The target was the glycine cleavage system H protein, a small lipoyl carrier in glycine breakdown. The site comprised strands bearing both hydrophobic and charged side chains, adjoining loops and parts of nearby helices.

Target sequence: MEVKGYTFPDDLYYDKNHFWARVEGDTVVMGTTDLTQKMAGEITFVDVPEEDDEVNQGKPFGSIESGKWVGRVYAVVSGEVIEGNEDLEDEPELINEDCYGKGWICKIKPEELEEELGNLLKGDDYLAWVEEEIAKNEPK

The starting binder was an antibody Fv: VH: QVQLVQSGAEVKKPGASVKVSCKASGYTSTDYHIHWVRQAPGQGLEWMGYILIYIGHTKYNEKFKGKATMTSDTSASTAYMELSSLRSDDTAVYYCARSKYNDEFLAYWGQGTTVTVSS VL: DIVMTQSPSTLSASVGDRVTITCKASQSFMISVAWYQQKPGKAPKLLISDATTLQSGVPSRFSGSGSGTEFTLTISSLQPDDFATYFCQQVGWVPFTFGQGTKLEIK

Structure prediction before any mutation:
Amino acid sequence: MEVKGYTFPDDLYYDKNHFWARVEGDTVVMGTTDLTQKMAGEITFVDVPEEDDEVNQGKPFGSIESGKWVGRVYAVVSGEVIEGNEDLEDEPELINEDCYGKGWICKIKPEELEEELGNLLKGDDYLAWVEEEIAKNEPK
Amino acid sequence: QVQLVQSGAEVKKPGASVKVSCKASGYTSTDYHIHWVRQAPGQGLEWMGYILIYIGHTKYNEKFKGKATMTSDTSASTAYMELSSLRSDDTAVYYCARSKYNDEFLAYWGQGTTVTVSS
Amino acid sequence: DIVMTQSPSTLSASVGDRVTITCKASQSFMISVAWYQQKPGKAPKLLISDATTLQSGVPSRFSGSGSGTEFTLTISSLQPDDFATYFCQQVGWVPFTFGQGTKLEIK
């Protein structure tokens, strides 16, 4: 899927904080979107919680920075963090290079997956929302 | 209950340096940004930067690069800000602050440290 | 740098009045807005986070609204304790710019 030059794979769930979720068996992998990495510029720092930390859907649990931007990392689902992407400690720019692949941020073992997926957007519903957000938040 | 306690007031001459401390207490080992905010007499608030105490990661307002140096002492849960080559227009109250939810909304503030630079 | 422009710079009001303070951001992309109260000689106190979220312990007469580039702090019925200086702040783009402040004075 593509909106105004930004790419959003159609097999992912998305939240309204610009994070994606991929369901992989009994785990959820998350990261940030093409919109975020293009608008923020080169990512220089990522701080994610350690393994065993508990997170809650829609609540911040880490940070992501570029030269001039500081964003919060919001959990796409509630659960326990089972793995953080340690490659981002040395190569945070992997988010710019491959935000949907190598730039993944963490993996979560969800507590209420089926219910919480209902709070996320995908497909045409997400495209409609994100296009409006891009237009609404343009400079000027 | 989170508390930020700052070092006491300082009077300095132009050209000197000063190191302000901010001791954080009342929380476990979660690494939060400690922000520094200054307020010159009769003026508004001006964000200077932040530091993560436990890993030492910093972000500066470009205006204060070269003037301010932020450091930390993990074992003491203390952030420091050193101001170098002091001038009279560095006279201000310097606050440390941090968020409640690691979201950068500054819920907890130190009492402020007054730095006076006069000849 | 993102400029946060508050209006008015000074506001005179009486106890019981409804007071509105406005903050305009020079851009809106991926910013969040907070409101602070500051009394003379004291550190700022966080009132509102993320434009609308009232902080614990803050009286319900305070409310925040707005999106995009315009944000408003409202005090529905002014009390004597509310005479102070108010600051907005954007969070997101370094530096995390404060507005210039609005001094709320007793009429």

All structures and binding effects described here were computed, and none was measured. Binder residues carry H: or L: for the heavy or light chain, and target residues have no prefix. Numbering is sequential along each chain.

In the starting model, CDR-H2 covered F45 and made polar contacts with E65. CDR-L3 ran along K68, W69 and V70, held by backbone hydrogen bonds. CDR-L1 reached M39, W69 and N137, while R72 met both H:F105 and L:S32.

Predicted affinity following H:D103E and L:F96T was essentially unchanged. In CDR-H3, the longer glutamate lay against R72, which the aspartate had only grazed. In CDR-L3, threonine gave up the phenylalanine's contact with V70, and H:Y50 also lost touch with that residue. These changes may have offset one another, or each may have mattered little. The starting design was retained.

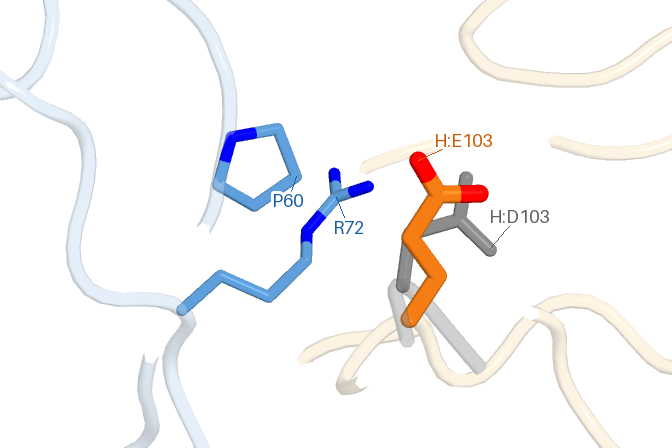
H:D103E beside P60 and R72, with the old side chain in gray, the new one in orange and target residues in blue. Each close-up shows one of several predicted models, with close polar atoms joined by dashes; a bond that most other predictions lack is treated as absent in the text.

Binding was evaluated for H:H57W, H:K59H and L:M30D, which together were predicted to hurt it. In CDR-H2, tryptophan kept the histidine's contact with F45 but not its hydrogen bond to E65, and replacing the lysine removed the salt bridge to E65. In CDR-L1, the aspartate stayed against W69 and added a hydrogen bond to it. Depriving the E65 carboxylate of these partners was a plausible cause, although no substitution was tested alone. None was kept.

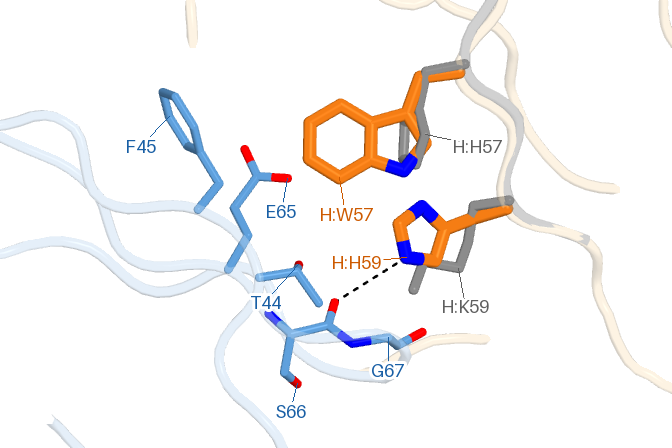
H:K59H and H:H57W with F45, E65, S66 and G67, the old binder overlaid on the new pose.

The computed verdict on H:F105Y, L:V94N and L:F96M was probably no real difference. The CDR-H3 tyrosine lost the contact that phenylalanine had made with R72, which also lost its hydrogen bond to L:S32 but gained a salt bridge with H:E104. In CDR-L3, asparagine preserved the backbone pairing with K68 and added a hydrogen bond to the G67 backbone, while methionine took over the nonpolar contact with V70. The starting design remained the best so far.

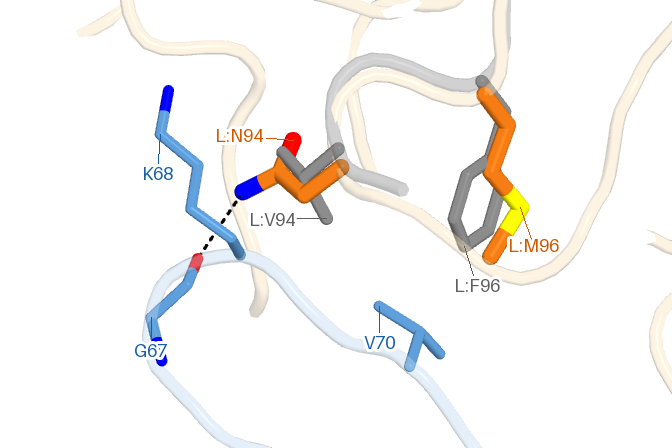
L:V94N and L:F96M with G67, K68 and V70.

The variant carrying L:G92V and L:V94D appeared to have lower predicted affinity than the best design so far, and was dropped. Both CDR-L3 positions kept their backbone hydrogen bonds, to V70 and K68 respectively. Elsewhere, H:K59 no longer rested against E65, and L:S32 lost its bond to R72. The local contacts did not explain the decline, though a β-branched side chain or a partly buried carboxylate may have been costly in this loop.

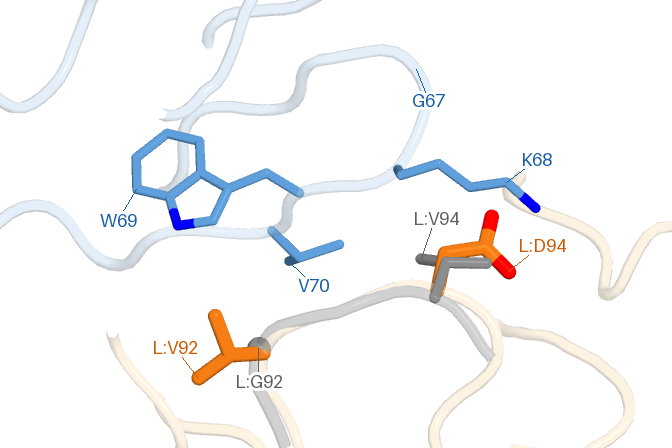
L:G92V and L:V94D alongside G67, K68, W69 and V70.

Swapping in H:F105S was predicted to leave an equally good binder. Serine lost the ring's contact with R72, while nearby H:D103 formed a salt bridge to that arginine. The aromatic ring at this CDR-H3 position thus seemed dispensable, perhaps because R72 had other partners within reach. The substitution was not carried forward.

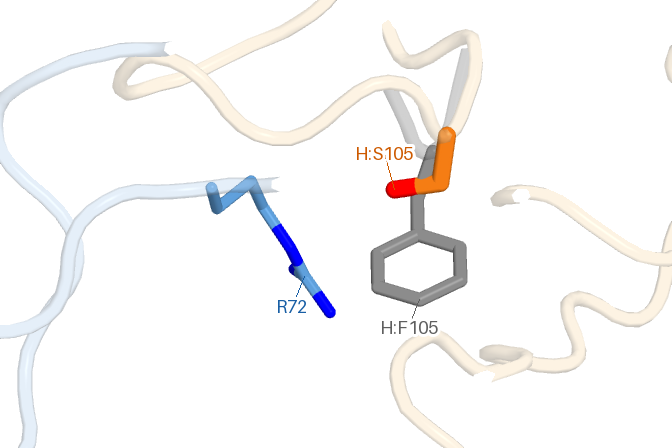
H:F105S and the target's R72.

Following H:N102D and L:S32T, the target was expected to be bound about as well as by the best design so far. The CDR-H3 asparagine had scarcely reached R72. Aspartate bonded to it through the main chain and also hydrogen-bonded to the G62 backbone, but brought a negative charge close to D47. In CDR-L1, threonine lost the serine's hydrogen bond to R72. Gains and penalties may have cancelled, and the pair was set aside.

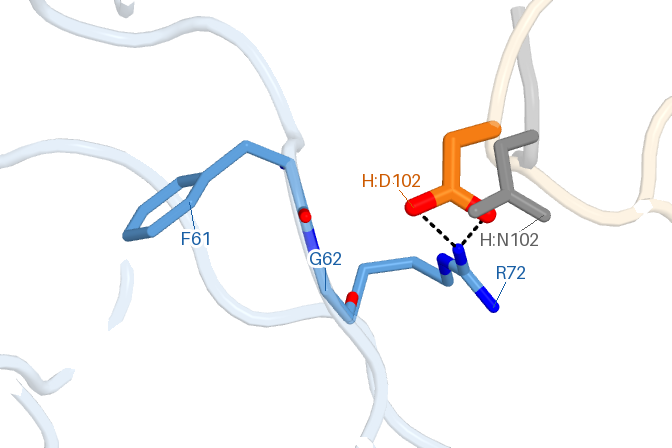
H:N102D with F61, G62 and R72.

Predicted affinity following L:M30Y turned out far higher. Methionine at this CDR-L1 position had touched only W69. Tyrosine nestled among H18, L35, T36, M39 and W69, hydrogen-bonded to the side chain and backbone of T36, and bonded to W69 through its own backbone. Neighboring L:F29 also reached I134, and H:N102 met F61. A rigid ring with a polar tip apparently suited this pocket, filling nonpolar space while satisfying polar groups. This variant became the best design so far.

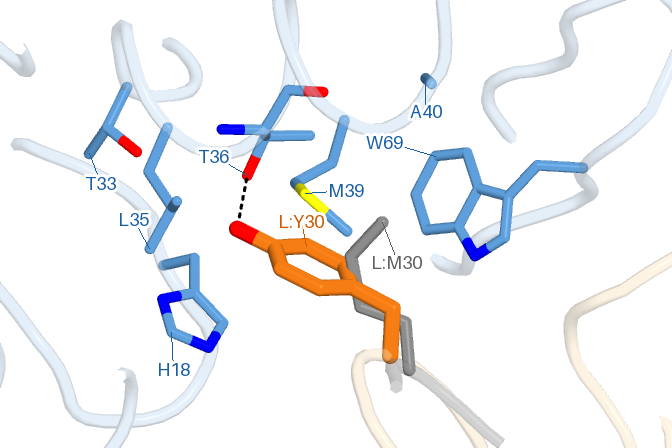
L:M30Y among H18, L35, T36, M39 and W69.

Binding was then evaluated for H:N102D alone on the new background, where it was predicted neither to help nor to hurt. The residue exchanged its contact with F61 for a backbone hydrogen bond to R72. As in the earlier pairing, a negative charge here offered no evident advantage, and asparagine was retained.

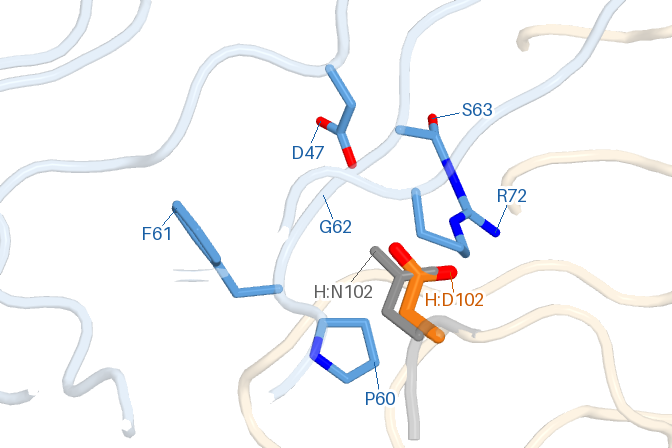
H:N102D with D47, P60, F61, G62, S63 and R72.

For H:Y54R with L:A51V, the prediction pointed to no real difference in affinity. The CDR-H2 tyrosine had made no lasting contact, whereas arginine formed a salt bridge with D47. Neither alanine nor valine in CDR-L2 engaged the target. Meanwhile, H:N102 left F61 and L:S32 lost its bond to R72. These losses, or the cost of stripping water from the charged pair, may have absorbed any benefit. The best design so far stood.

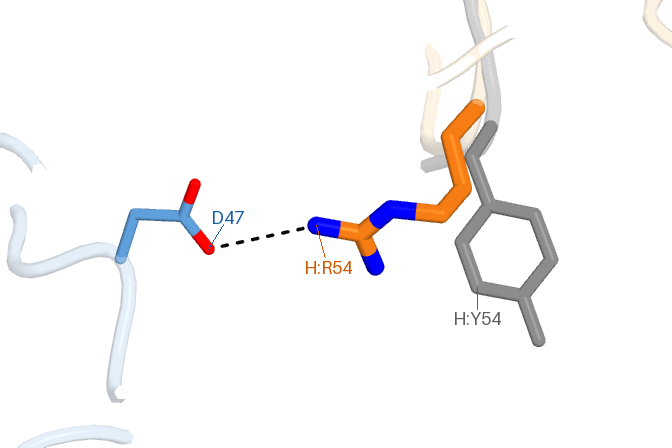
H:Y54R and the target's D47.

Compared with the best design so far, the variant with H:Y50V and L:F29L had lower modelled affinity. The CDR-H2 tyrosine had hydrogen-bonded to E65 and touched V70, and the CDR-L1 phenylalanine had lain against the helical residues L35, M39, I134 and N137. Neither smaller replacement maintained a contact. The binder shifted, forming new hydrogen bonds from L:Y30 to N17 and from L:D50 to Y74. These apparently did not make up for the missing rings, whose separate contributions were unresolved. Both aromatic residues were kept.

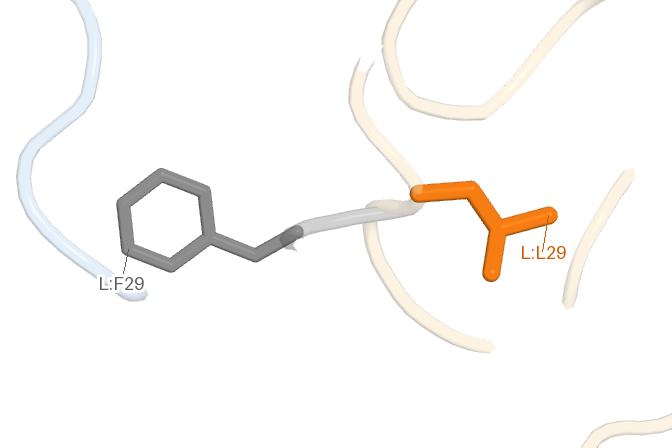
L:F29L with the old binder overlaid on the new pose and no target residue near enough to be drawn.

Introducing L:Y30D and L:G92W left a binder of about equal predicted strength. Aspartate lost all of the tyrosine's pocket contacts. Tryptophan in CDR-L3 kept the backbone bond to V70 and added a contact with W69, while L:D1 formed a salt bridge with K68. Given the earlier effect of the tyrosine, these new interactions may have compensated for its removal, but L:G92W was not tested alone. Glycine was evidently not obligatory there. The variant was not adopted.

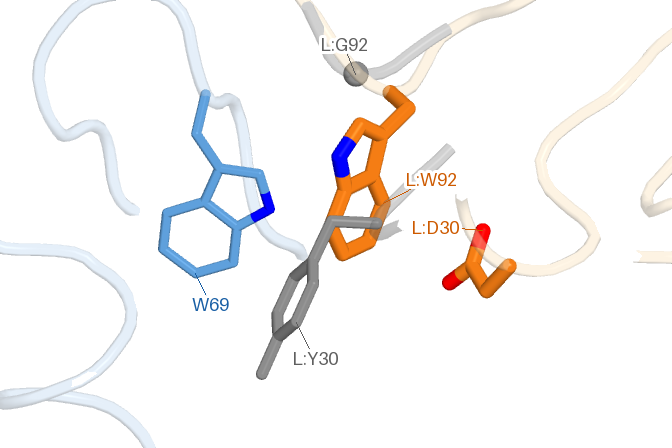
L:Y30D and L:G92W with W69, the old binder overlaid on the new pose.

Following L:W93I, the target was predicted to be bound far worse than by the best design so far. The CDR-L3 tryptophan had spanned M39, K68 and W69, whereas isoleucine reached only W69. Contacts of H:K59 with V70, H:N102 with F61 and L:S28 with N137 also disappeared, although new polar links formed to G67 and K68. The broad indole probably bridged the target's helix and loop in a way that a compact, branched side chain could not. Tryptophan was retained.

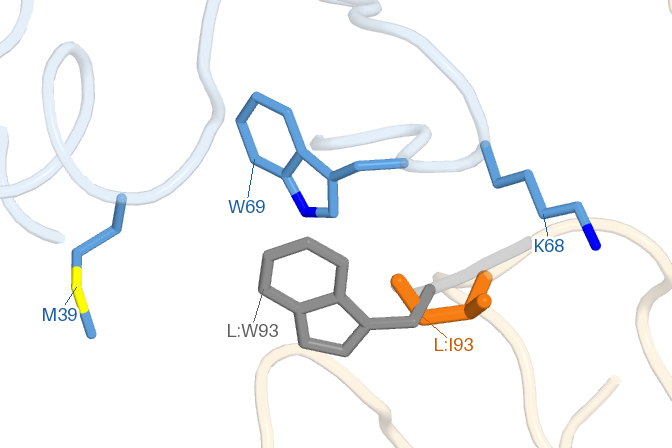
L:W93I with M39, K68 and W69.

Computed affinity following H:S29F, H:Y54R and H:E104F came out higher. In CDR-H3, glutamate had only brushed R72, while phenylalanine settled against both V70 and R72, and H:Y50 and H:K59 lost their contacts with V70. H:R54 again paired with D47, and the CDR-H1 position had no stable contact before or after. An aromatic face suits both a valine and an arginine's guanidinium group, and H:Y54R had earlier been part of a neutral variant. H:E104F was therefore a plausible contributor, though its effect was not isolated. All three substitutions were carried forward.

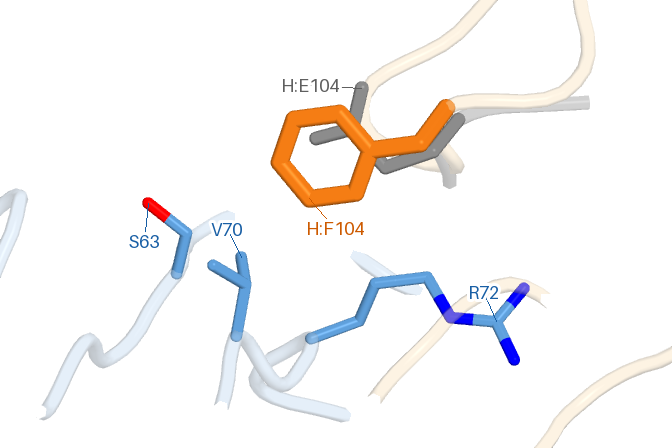
H:E104F with S63, V70 and R72.

Binding was evaluated for L:S32T with L:A51V, which helped according to the prediction. In CDR-L1, the serine's hydrogen bond to R72 gave way to a marginal contact, and the CDR-L2 position still did not engage the target. H:K59 regained its contact with V70. These changes did not readily explain the gain, and each substitution had previously appeared in a neutral variant. A subtle adjustment of loop packing was one possibility. Both were kept.

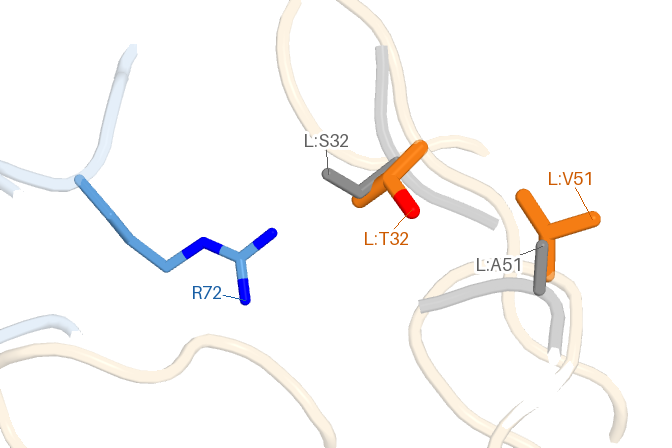
L:S32T and L:A51V with the target's R72.

The best design overall combined H:S29F, H:Y54R, H:E104F, L:M30Y, L:S32T and L:A51V. It was predicted to bind far better than the starting design, and its interface was modelled with confidence.

Final sequence: VH: QVQLVQSGAEVKKPGASVKVSCKASGYTFTDYHIHWVRQAPGQGLEWMGYILIRIGHTKYNEKFKGKATMTSDTSASTAYMELSSLRSDDTAVYYCARSKYNDFFLAYWGQGTTVTVSS VL: DIVMTQSPSTLSASVGDRVTITCKASQSFYITVAWYQQKPGKAPKLLISDVTTLQSGVPSRFSGSGSGTEFTLTISSLQPDDFATYFCQQVGWVPFTFGQGTKLEIK

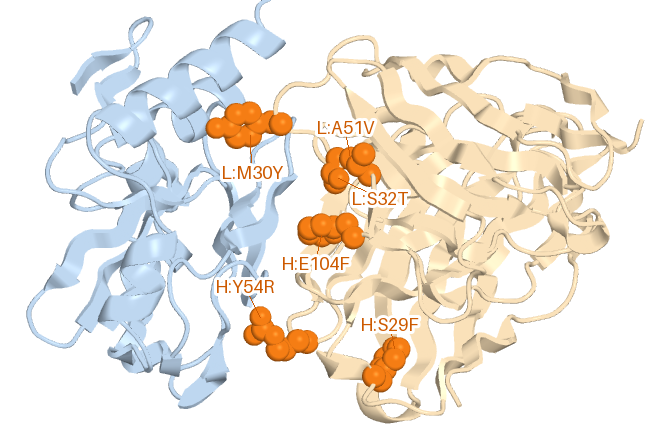
The whole final complex, with the target in pale blue, the binder in pale orange and side chains that differ from the start as orange spheres.

Overall, the predictions favored large aromatic side chains on the light chain around M39 and W69. The clearest evidence came from single substitutions, which supported tyrosine at L:30, filling the pocket and bonding to T36, and tryptophan at L:93, spanning helix and loop. Beside them, L:F29 covered the helical surface, and the backbone at L:92 and L:94 paired with V70 and K68.

On the heavy chain, the favored arrangement placed hydrogen-bond donors and a positive charge around E65, through H:Y50, H:H57 and H:K59. It also included phenylalanine at H:104 against V70 and R72, and arginine at H:54 opposite D47, although these preferences all rested on combined substitutions. H:102, H:103 and H:105 tolerated the replacements tried, and an added salt bridge did not reliably raise predicted affinity. The predictions argued against shrinking L:W93, and against the combinations that removed the partners of E65, replaced the rings of H:Y50 and L:F29 with smaller aliphatic groups, or put valine at L:92 together with aspartate at L:94.